Student: The target is the repressor protein of phage PhiH1, or possibly one domain of it: MSNSSNGPDEPEMHRQVSWMVAADALILEFLYSTRDRRGRPAIQTPRTIHLNTGYSRQHASGRCKVLVEYGLVEQTGEGEYRLTDFGEQVMADEIPLEELDELEPTDDQDVDEE

My starting binder is an antibody Fv: VH: QVQLVQSGAEVKKPGSSVKVSCKASGYTFTYYWMHWVRQAPGQGLEWIGYINPKSGTTEYNQKFKDKATITADESTNTAYMELSSLRSEDTAVYYCARLAIALDYWGQGTLVTVSS VL: DIQMTQSPSTLSASVGDRVTITCSASSSSTNFHWYQQKPGKAPKLLIYTVSRLQSGVPARFSGSGSGTEFTLTISSLQPDDFATYYCHQSLAGIYTFGQGTKVEVK

Modelled complex:
Amino acid sequence: MSNSSNGPDEPEMHRQVSWMVAADALILEFLYSTRDRRGRPAIQTPRTIHLNTGYSRQHASGRCKVLVEYGLVEQTGEGEYRLTDFGEQVMADEIPLEELDELEPTDDQDVDEE
Amino acid sequence: QVQLVQSGAEVKKPGSSVKVSCKASGYTFTYYWMHWVRQAPGQGLEWIGYINPKSGTTEYNQKFKDKATITADESTNTAYMELSSLRSEDTAVYYCARLAIALDYWGQGTLVTVSS
Amino acid sequence: DIQMTQSPSTLSASVGDRVTITCSASSSSTNFHWYQQKPGKAPKLLIYTVSRLQSGVPARFSGSGSGTEFTLTISSLQPDDFATYYCHQSLAGIYTFGQGTKVEVK
Repeated sequence: MSNSSNGPDEPEMHRQVSWMVAADALILEFLYSTRDRRGRPAIQTPRTIHLNTGYSRQHASGRCKVLVEYGLVEQTGEGEYRLTDFGEQVMADEIPLEELDELEPTDDQDVDEE
Repeated sequence: QVQLVQSGAEVKKPGSSVKVSCKASGYTFTYYWMHWVRQAPGQGLEWIGYINPKSGTTEYNQKFKDKATITADESTNTAYMELSSLRSEDTAVYYCARLAIALDYWGQGTLVTVSS
Repeated sequence: DIQMTQSPSTLSASVGDRVTITCSASSSSTNFHWYQQKPGKAPKLLIYTVSRLQSGVPARFSGSGSGTEFTLTISSLQPDDFATYYCHQSLAGIYTFGQGTKVEVK
């Protein structure tokens, strides 16, 4: 398995999305590429993310929470994460990256307009 | 200006079928999955299923697996849901709804009435 | 089979009341949302991902969750808030709505 997860020949998603950091792209790629027997995204943990991306468990956990806030990942239990159907739409290149740039976290108070 | 416009109300006899349409505008149709939800008179919302319009992949609530068939036509930006072998219990308002993080835009609903 | 139970089924309240609706889900998944529906209208997304307000939703609405228990709160009920509220969760590609909570004039 390639260790650079990353291949230098592929544009990095995080450079095209203002709120995203490098760990997010690797986490999303890992979640997208791991599948259960029905072909749906598998549940992963900070430990499995660490083992497969190299980022510390603490950092992986923190970024998973951010990805949950942006709706790309769901937390299904304590320390359990997987890609949402929205995340699937993004990672399959159905939704363009500029749509992700328009997402905002709750702490910005931008979601209460009618 | 996302808009989902559904076909008009239908009155059907038991045993027949109906095909409800949902025409999308204001966004790229293949980017977002389309869901169908029903609401029988005086009742709550029930999820029927969805289609990924790009791939044609569908998923159904087991309750509706033999009742509903969901399709999409990229060339007209329209999703369809066909209900077969109609019975009086199928009388309901049927909604289409687009999936982003959640079901963020809904059609106006299509009333299907099944009566003798 | 996924089940979601809302409580109460019907709630009588007055303008200005603090209203709390709970939803007991089969999963603690954060892929959990609230919808508002008024008679004769399509549902409207209110809160997504447990606690995030959809654009245009007034700040008196809030959502929270703990384990499998999720809560919608209206801090000070307004005339526009008399409606039916539905919780909604996605789990393993299957989507389920709660049975609804009707908030009506006392």

Where does it sit?

Tutor: On a largely acidic surface, spanning a strand around E74 and Q75, a helix carrying D85, F86 and Q89, and the stretch from E94 to T106, with R40 and R82 at one side. H: and L: mark the antibody's heavy and light chains, each numbered sequentially; unprefixed residues are the target's. All structures and binding effects here are computed estimates, untested by experiment.

Student: With that design as the parent, what do H:E59→R, L:L53→Y and L:S55→T do?

Tutor: They are predicted to destabilize the complex severely, leaving no reliable pose. H:E59 forms a salt bridge with R40, which an arginine would presumably repel. Neither light-chain position has a steady contact in the parent.

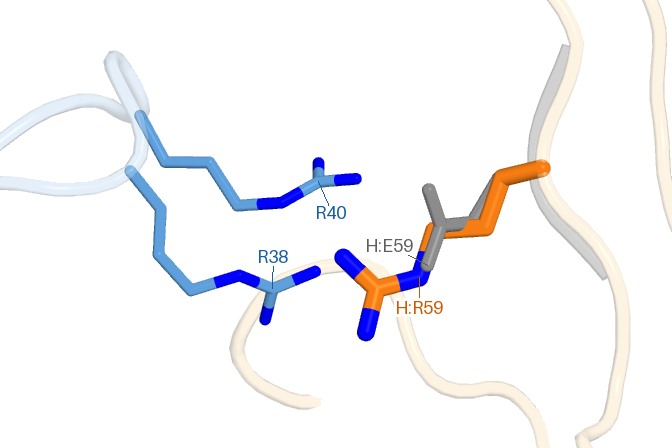
H:E59→R overlaid on the parent's pose near R38 and R40, with the old side chain gray, the new one orange and target residues blue. Here and below, any dashes link polar atoms that lie close in one sampled model; the discussion ignores those that don't recur across predictions.

Student: What about H:Y32→L, H:K54→T and H:A100→D?

Tutor: This mutant is a poorer predicted binder. Leucine cannot keep H:Y32's hydrogen bond to E99 and only grazes I95. The short threonine loses most of the packing on E94, and the aspartate gains nothing beside F86.

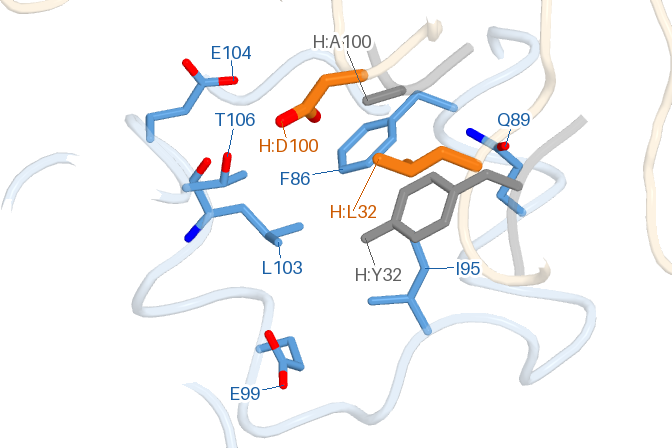
H:Y32→L and H:A100→D among F86, Q89, I95 and E99.

Student: And H:I101→R, L:T30→D and L:R52→K?

Tutor: Predicted binding is much poorer, and the pose shifts. H:R101 packs on F86 and L103, but L:D30 loses both of threonine's hydrogen bonds to the Q75 backbone, and L:K52 loses the bond to the E69 backbone. No single substitution can take the blame.

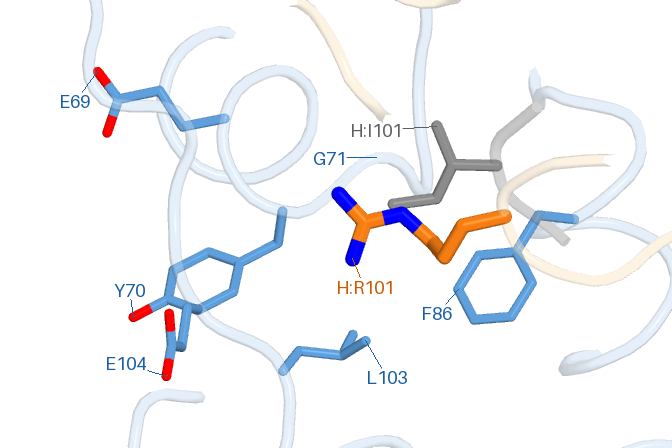
H:I101→R near G71, F86 and L103.

Student: How do L:L53→M, L:S55→D and L:S90→G fare?

Tutor: They destabilize the modeled complex. L:D55 brings negative charge close to E104, a likely repulsion, while the other two have little or no contact. Across the interface, H:W33 and H:L99 lose their backbone hydrogen bonds to Q89.

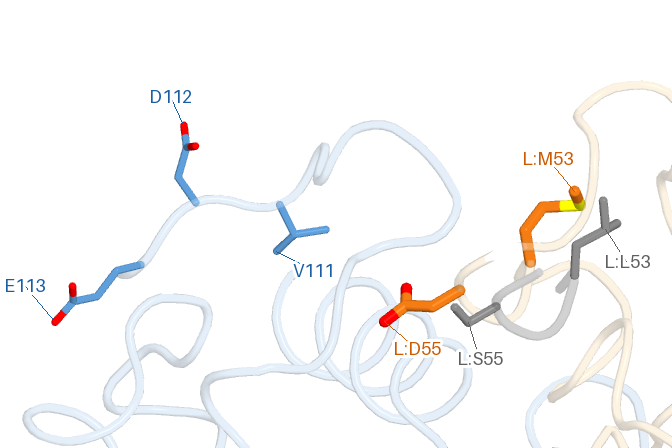
L:S55→D and L:L53→M with V111, D112 and E113.

Student: Suppose we make H:A100→F, L:T30→H and L:Q54→M.

Tutor: That gives a poorer predicted binder. The phenylalanine packs against F86, I95, E99 and L103, and L:M54 stays clear of the target. Histidine keeps V68 but loses the Q75 hydrogen bonds, and neighboring L:S29 lets go of E74, which may outweigh the added packing.

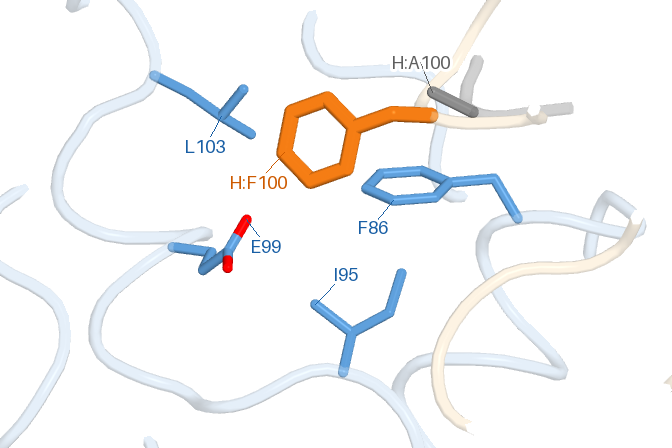
H:A100→F among F86, I95, E99 and L103.

Student: What comes of H:K54→R, H:E59→H and L:S55→N?

Tutor: A large predicted destabilization, with no dependable pose. Arginine preserves the positive charge beside E94, and L:S55 has no steady contact to lose, so suspicion falls on removing the H:E59 salt bridge.

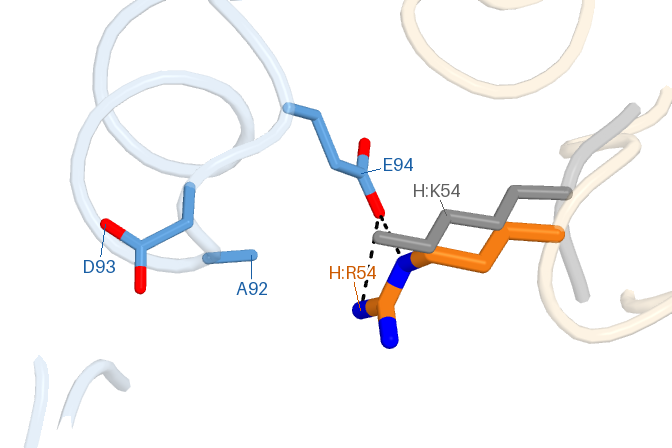
H:K54→R with A92, D93 and E94.

Student: And H:Y31→F, H:E59→L and L:N31→F?

Tutor: The mutant is a far poorer predicted binder, and its placement is uncertain. Leucine cannot pair with R40, and L:F31 puts a nonpolar ring where asparagine meets E74. H:F31 merely removes a hydroxyl from the ring lying against E94, I95 and P96.

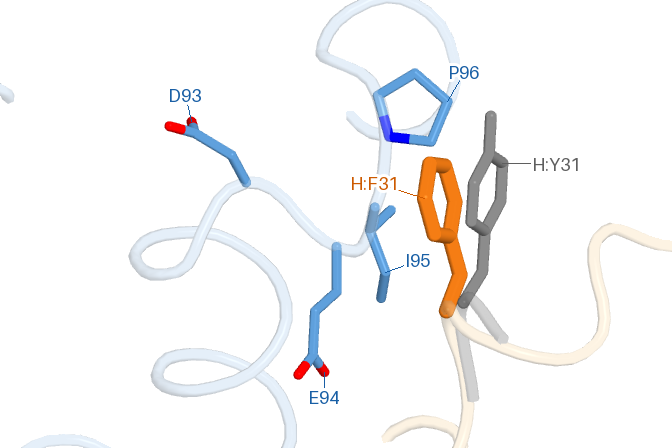
H:Y31→F overlaid on the parent's pose beside E94, I95 and P96.

Student: What happens with H:W33→S, L:Q54→Y and L:Y95→Q?

Tutor: These are predicted to destabilize the complex greatly, and no trustworthy pose emerges. In the parent, H:W33 covers D85, E88 and Q89 and hydrogen-bonds to E94, while L:Y95 bonds to D85. Serine is probably too small to replace that broad ring, and glutamine may not reach D85.

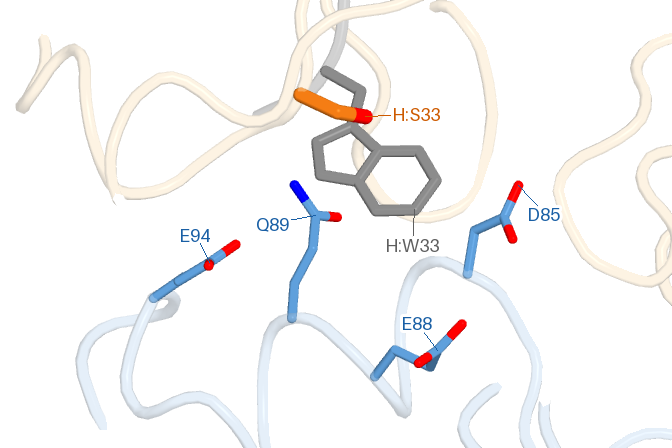
H:W33→S with D85, E88, Q89 and E94.

Student: How about H:Y32→R, H:L99→G and L:S28→Y?

Tutor: Predicted binding is poorer. H:R32 makes a salt bridge with E99 but gives up I95, and H:G99 loses the backbone bond to Q89. L:Y28 lies along Q75, T76 and G77, trading serine's hydrogen bond to the T76 backbone for packing.

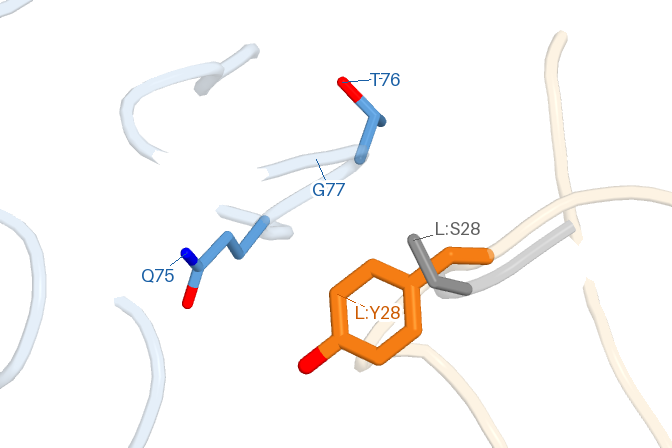
L:S28→Y along Q75, T76 and G77.

Student: And H:Y31→W, H:K54→R and L:G93→D?

Tutor: Together they destabilize the predicted complex. H:R54 gains a hydrogen bond to the A92 backbone, but the tryptophan loses I95. L:D93 touches R40 yet also sits close to D85, where like charges probably repel.

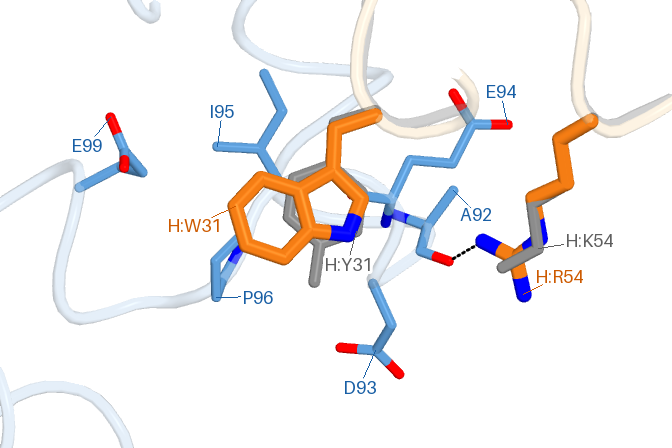
H:Y31→W and H:K54→R near A92, E94, I95 and P96.

Student: What do H:L99→P, L:T30→R and L:R52→Y give?

Tutor: A much poorer predicted binder, without a settled pose. All three replace residues that hydrogen-bond to the target, at Q89, Q75 and E69 respectively. Proline also restricts the backbone and might distort CDR-H3.

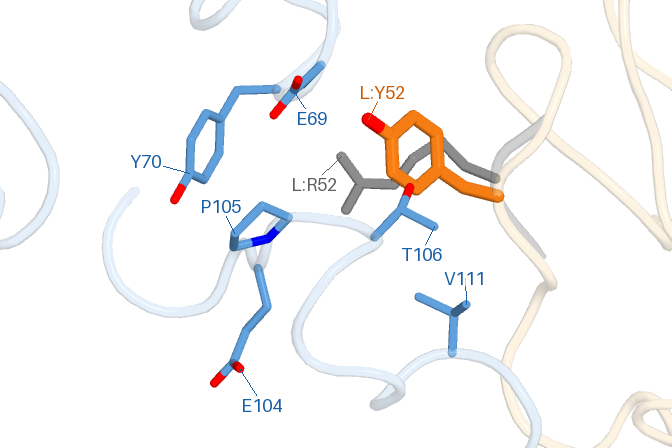
L:R52→Y overlaid on the parent's pose near E69, P105 and T106.

Student: What about H:Y31→F, L:L91→Y and L:A92→E?

Tutor: This mutant is a better predicted binder and becomes the parent. Where alanine scarcely reaches the target, L:E92 forms salt bridges with R38 and R82, plausibly the main gain. L:Y91 only brushes T76 and R82. H:F31 keeps P96 and makes a backbone hydrogen bond to Q89, while H:L99 loses its own.

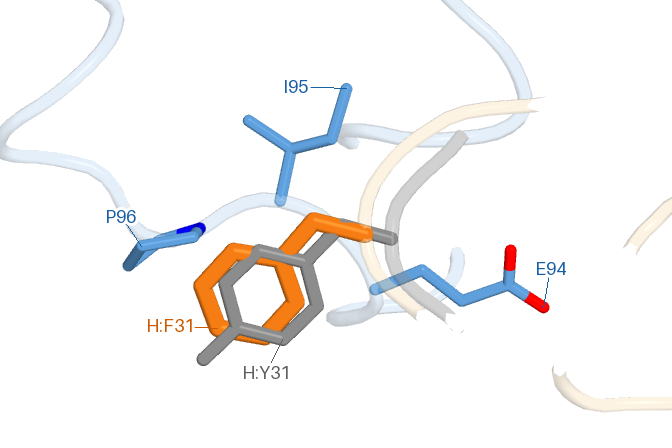
H:Y31→F beside E94, I95 and P96.

Student: From there, H:F31→Y, H:S55→R and H:I101→R?

Tutor: They are predicted to stabilize the complex, and all three carry forward. H:R55 creates a salt bridge with E94 from a previously idle position. H:R101 keeps isoleucine's packing on G71, F86 and L103, adding Y70, a hydrogen bond to the L103 backbone and a salt bridge with E104. Its long stem and charged tip seem to suit this spot, so its earlier poor showing may reflect the accompanying substitutions. The restored H:Y31 rests on P96 and E99.

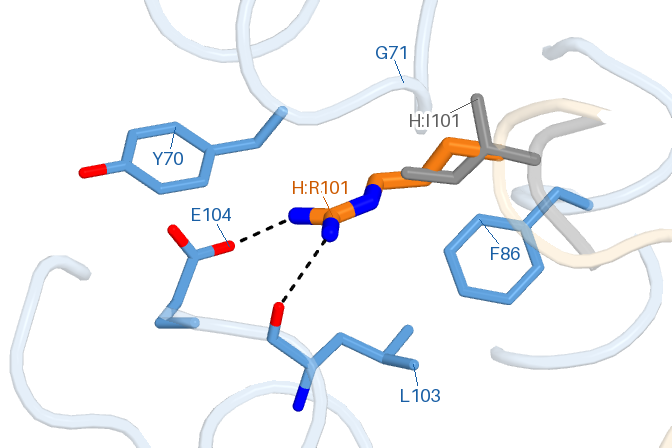
H:I101→R with Y70, G71, F86, L103 and E104.

Student: What follows from H:A100→Y, L:S29→Y and L:R52→H?

Tutor: The complex is strongly destabilized in the prediction, with no credible pose. In the parent, H:A100 touches L103, L:S29 bonds to E74, and L:R52 now pairs with E104. Three new rings may crowd these places, though that is a guess.

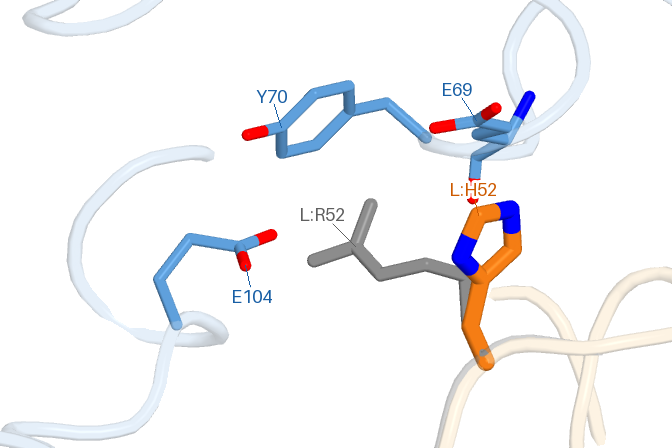
L:R52→H overlaid on the parent's pose near E69, Y70 and E104.

Student: And H:Y31→F, L:S28→L and L:T49→H?

Tutor: It is a poorer predicted binder than the parent. Leucine loses the hydrogen bond to the T76 backbone; histidine loses V68 and the bond to the E69 backbone, touching G71 instead. H:F31 makes ample contacts, including Q89, so the light-chain losses are the likelier cause.

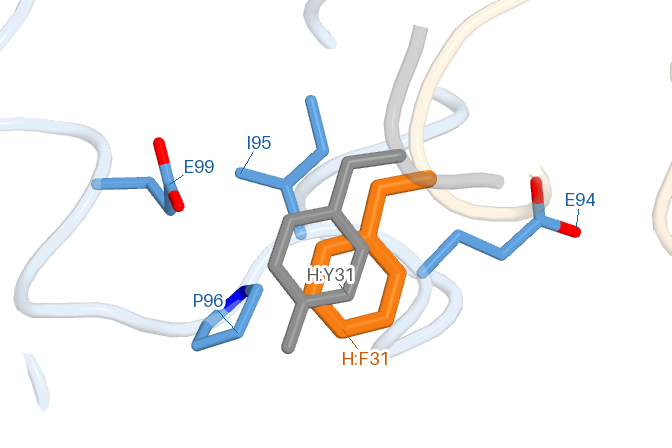
H:Y31→F among E94, I95, P96 and E99.

Student: How do H:T58→A, L:R52→G and L:E92→D turn out?

Tutor: They stabilize the modeled complex, making this the new parent. The shorter L:D92 keeps both salt bridges, and H:A58 has no steady contact. Glycine surrenders L:R52's salt bridge with E104, while H:R101 and L:Y48 gain hydrogen bonds to that residue's backbone. Removing bulk may let the target's loop settle closer, which lysine, tyrosine and histidine might not allow.

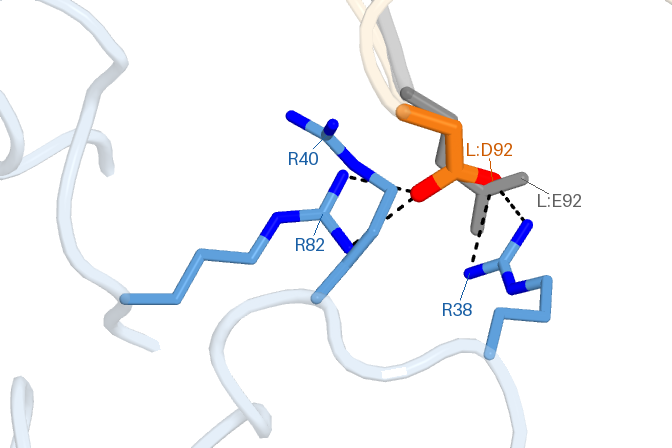
L:E92→D with R38, R40 and R82.

Student: What about L:S29→L, L:V50→H and L:G93→W?

Tutor: Predicted binding is far poorer. The tryptophan packs on R40 and hydrogen-bonds to D85, and the histidine just grazes T106. But leucine loses E74, and L:S28 and L:T30 lose hydrogen bonds to T76 and Q75, suggesting that CDR-L1 loosens from the strand.

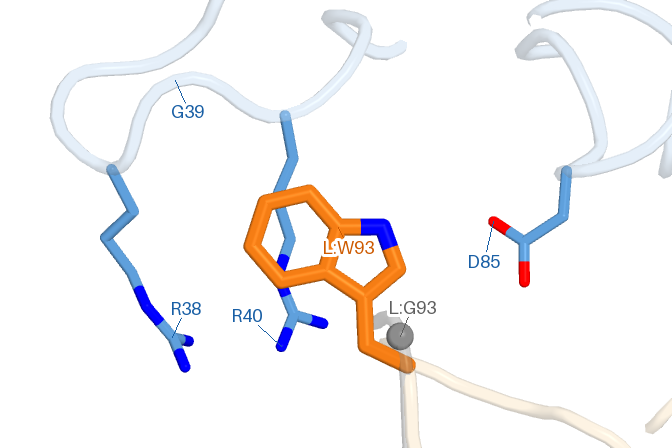
L:G93→W near R38, R40 and D85.

Student: Which design is best overall?

Tutor: The current parent, carrying H:S55→R, H:T58→A, H:I101→R, L:R52→G, L:L91→Y and L:A92→D. It is a far better predicted binder than the start, with a confidently modeled interface: VH: QVQLVQSGAEVKKPGSSVKVSCKASGYTFTYYWMHWVRQAPGQGLEWIGYINPKRGTAEYNQKFKDKATITADESTNTAYMELSSLRSEDTAVYYCARLARALDYWGQGTLVTVSS VL: DIQMTQSPSTLSASVGDRVTITCSASSSSTNFHWYQQKPGKAPKLLIYTVSGLQSGVPARFSGSGSGTEFTLTISSLQPDDFATYYCHQSYDGIYTFGQGTKVEVK

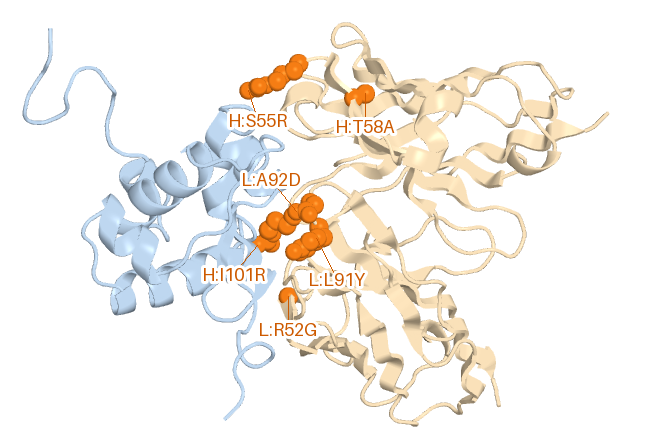
The whole final complex, with the target pale blue, the binder pale orange and side chains that differ from the start as orange spheres.

Student: So what does this target want from a binder?

Tutor: The predictions favor locally matched charge: an acid at L:92 for R38 and R82, arginine at H:55 for E94, and arginine at H:101 to lie across F86 and L103 and reach E104. They favor aromatics at H:31, H:32 and H:33 over the surface from D85 to E99, and tyrosine at L:95 for D85. Small polar residues at L:28, L:29 and L:30 hold the strand from E74 to T76, while threonine suits L:49 and glycine suits L:52.

They disfavor bulky replacements in that CDR-L1 stretch, shrinking H:W33, and acids at L:55 or L:93, near E104 and D85. H:E59 also looks worth keeping: every mutant replacing it lacks a reliable pose, although its salt bridge is not among the final contacts. Since substitutions always come in threes, each of these preferences is an inference.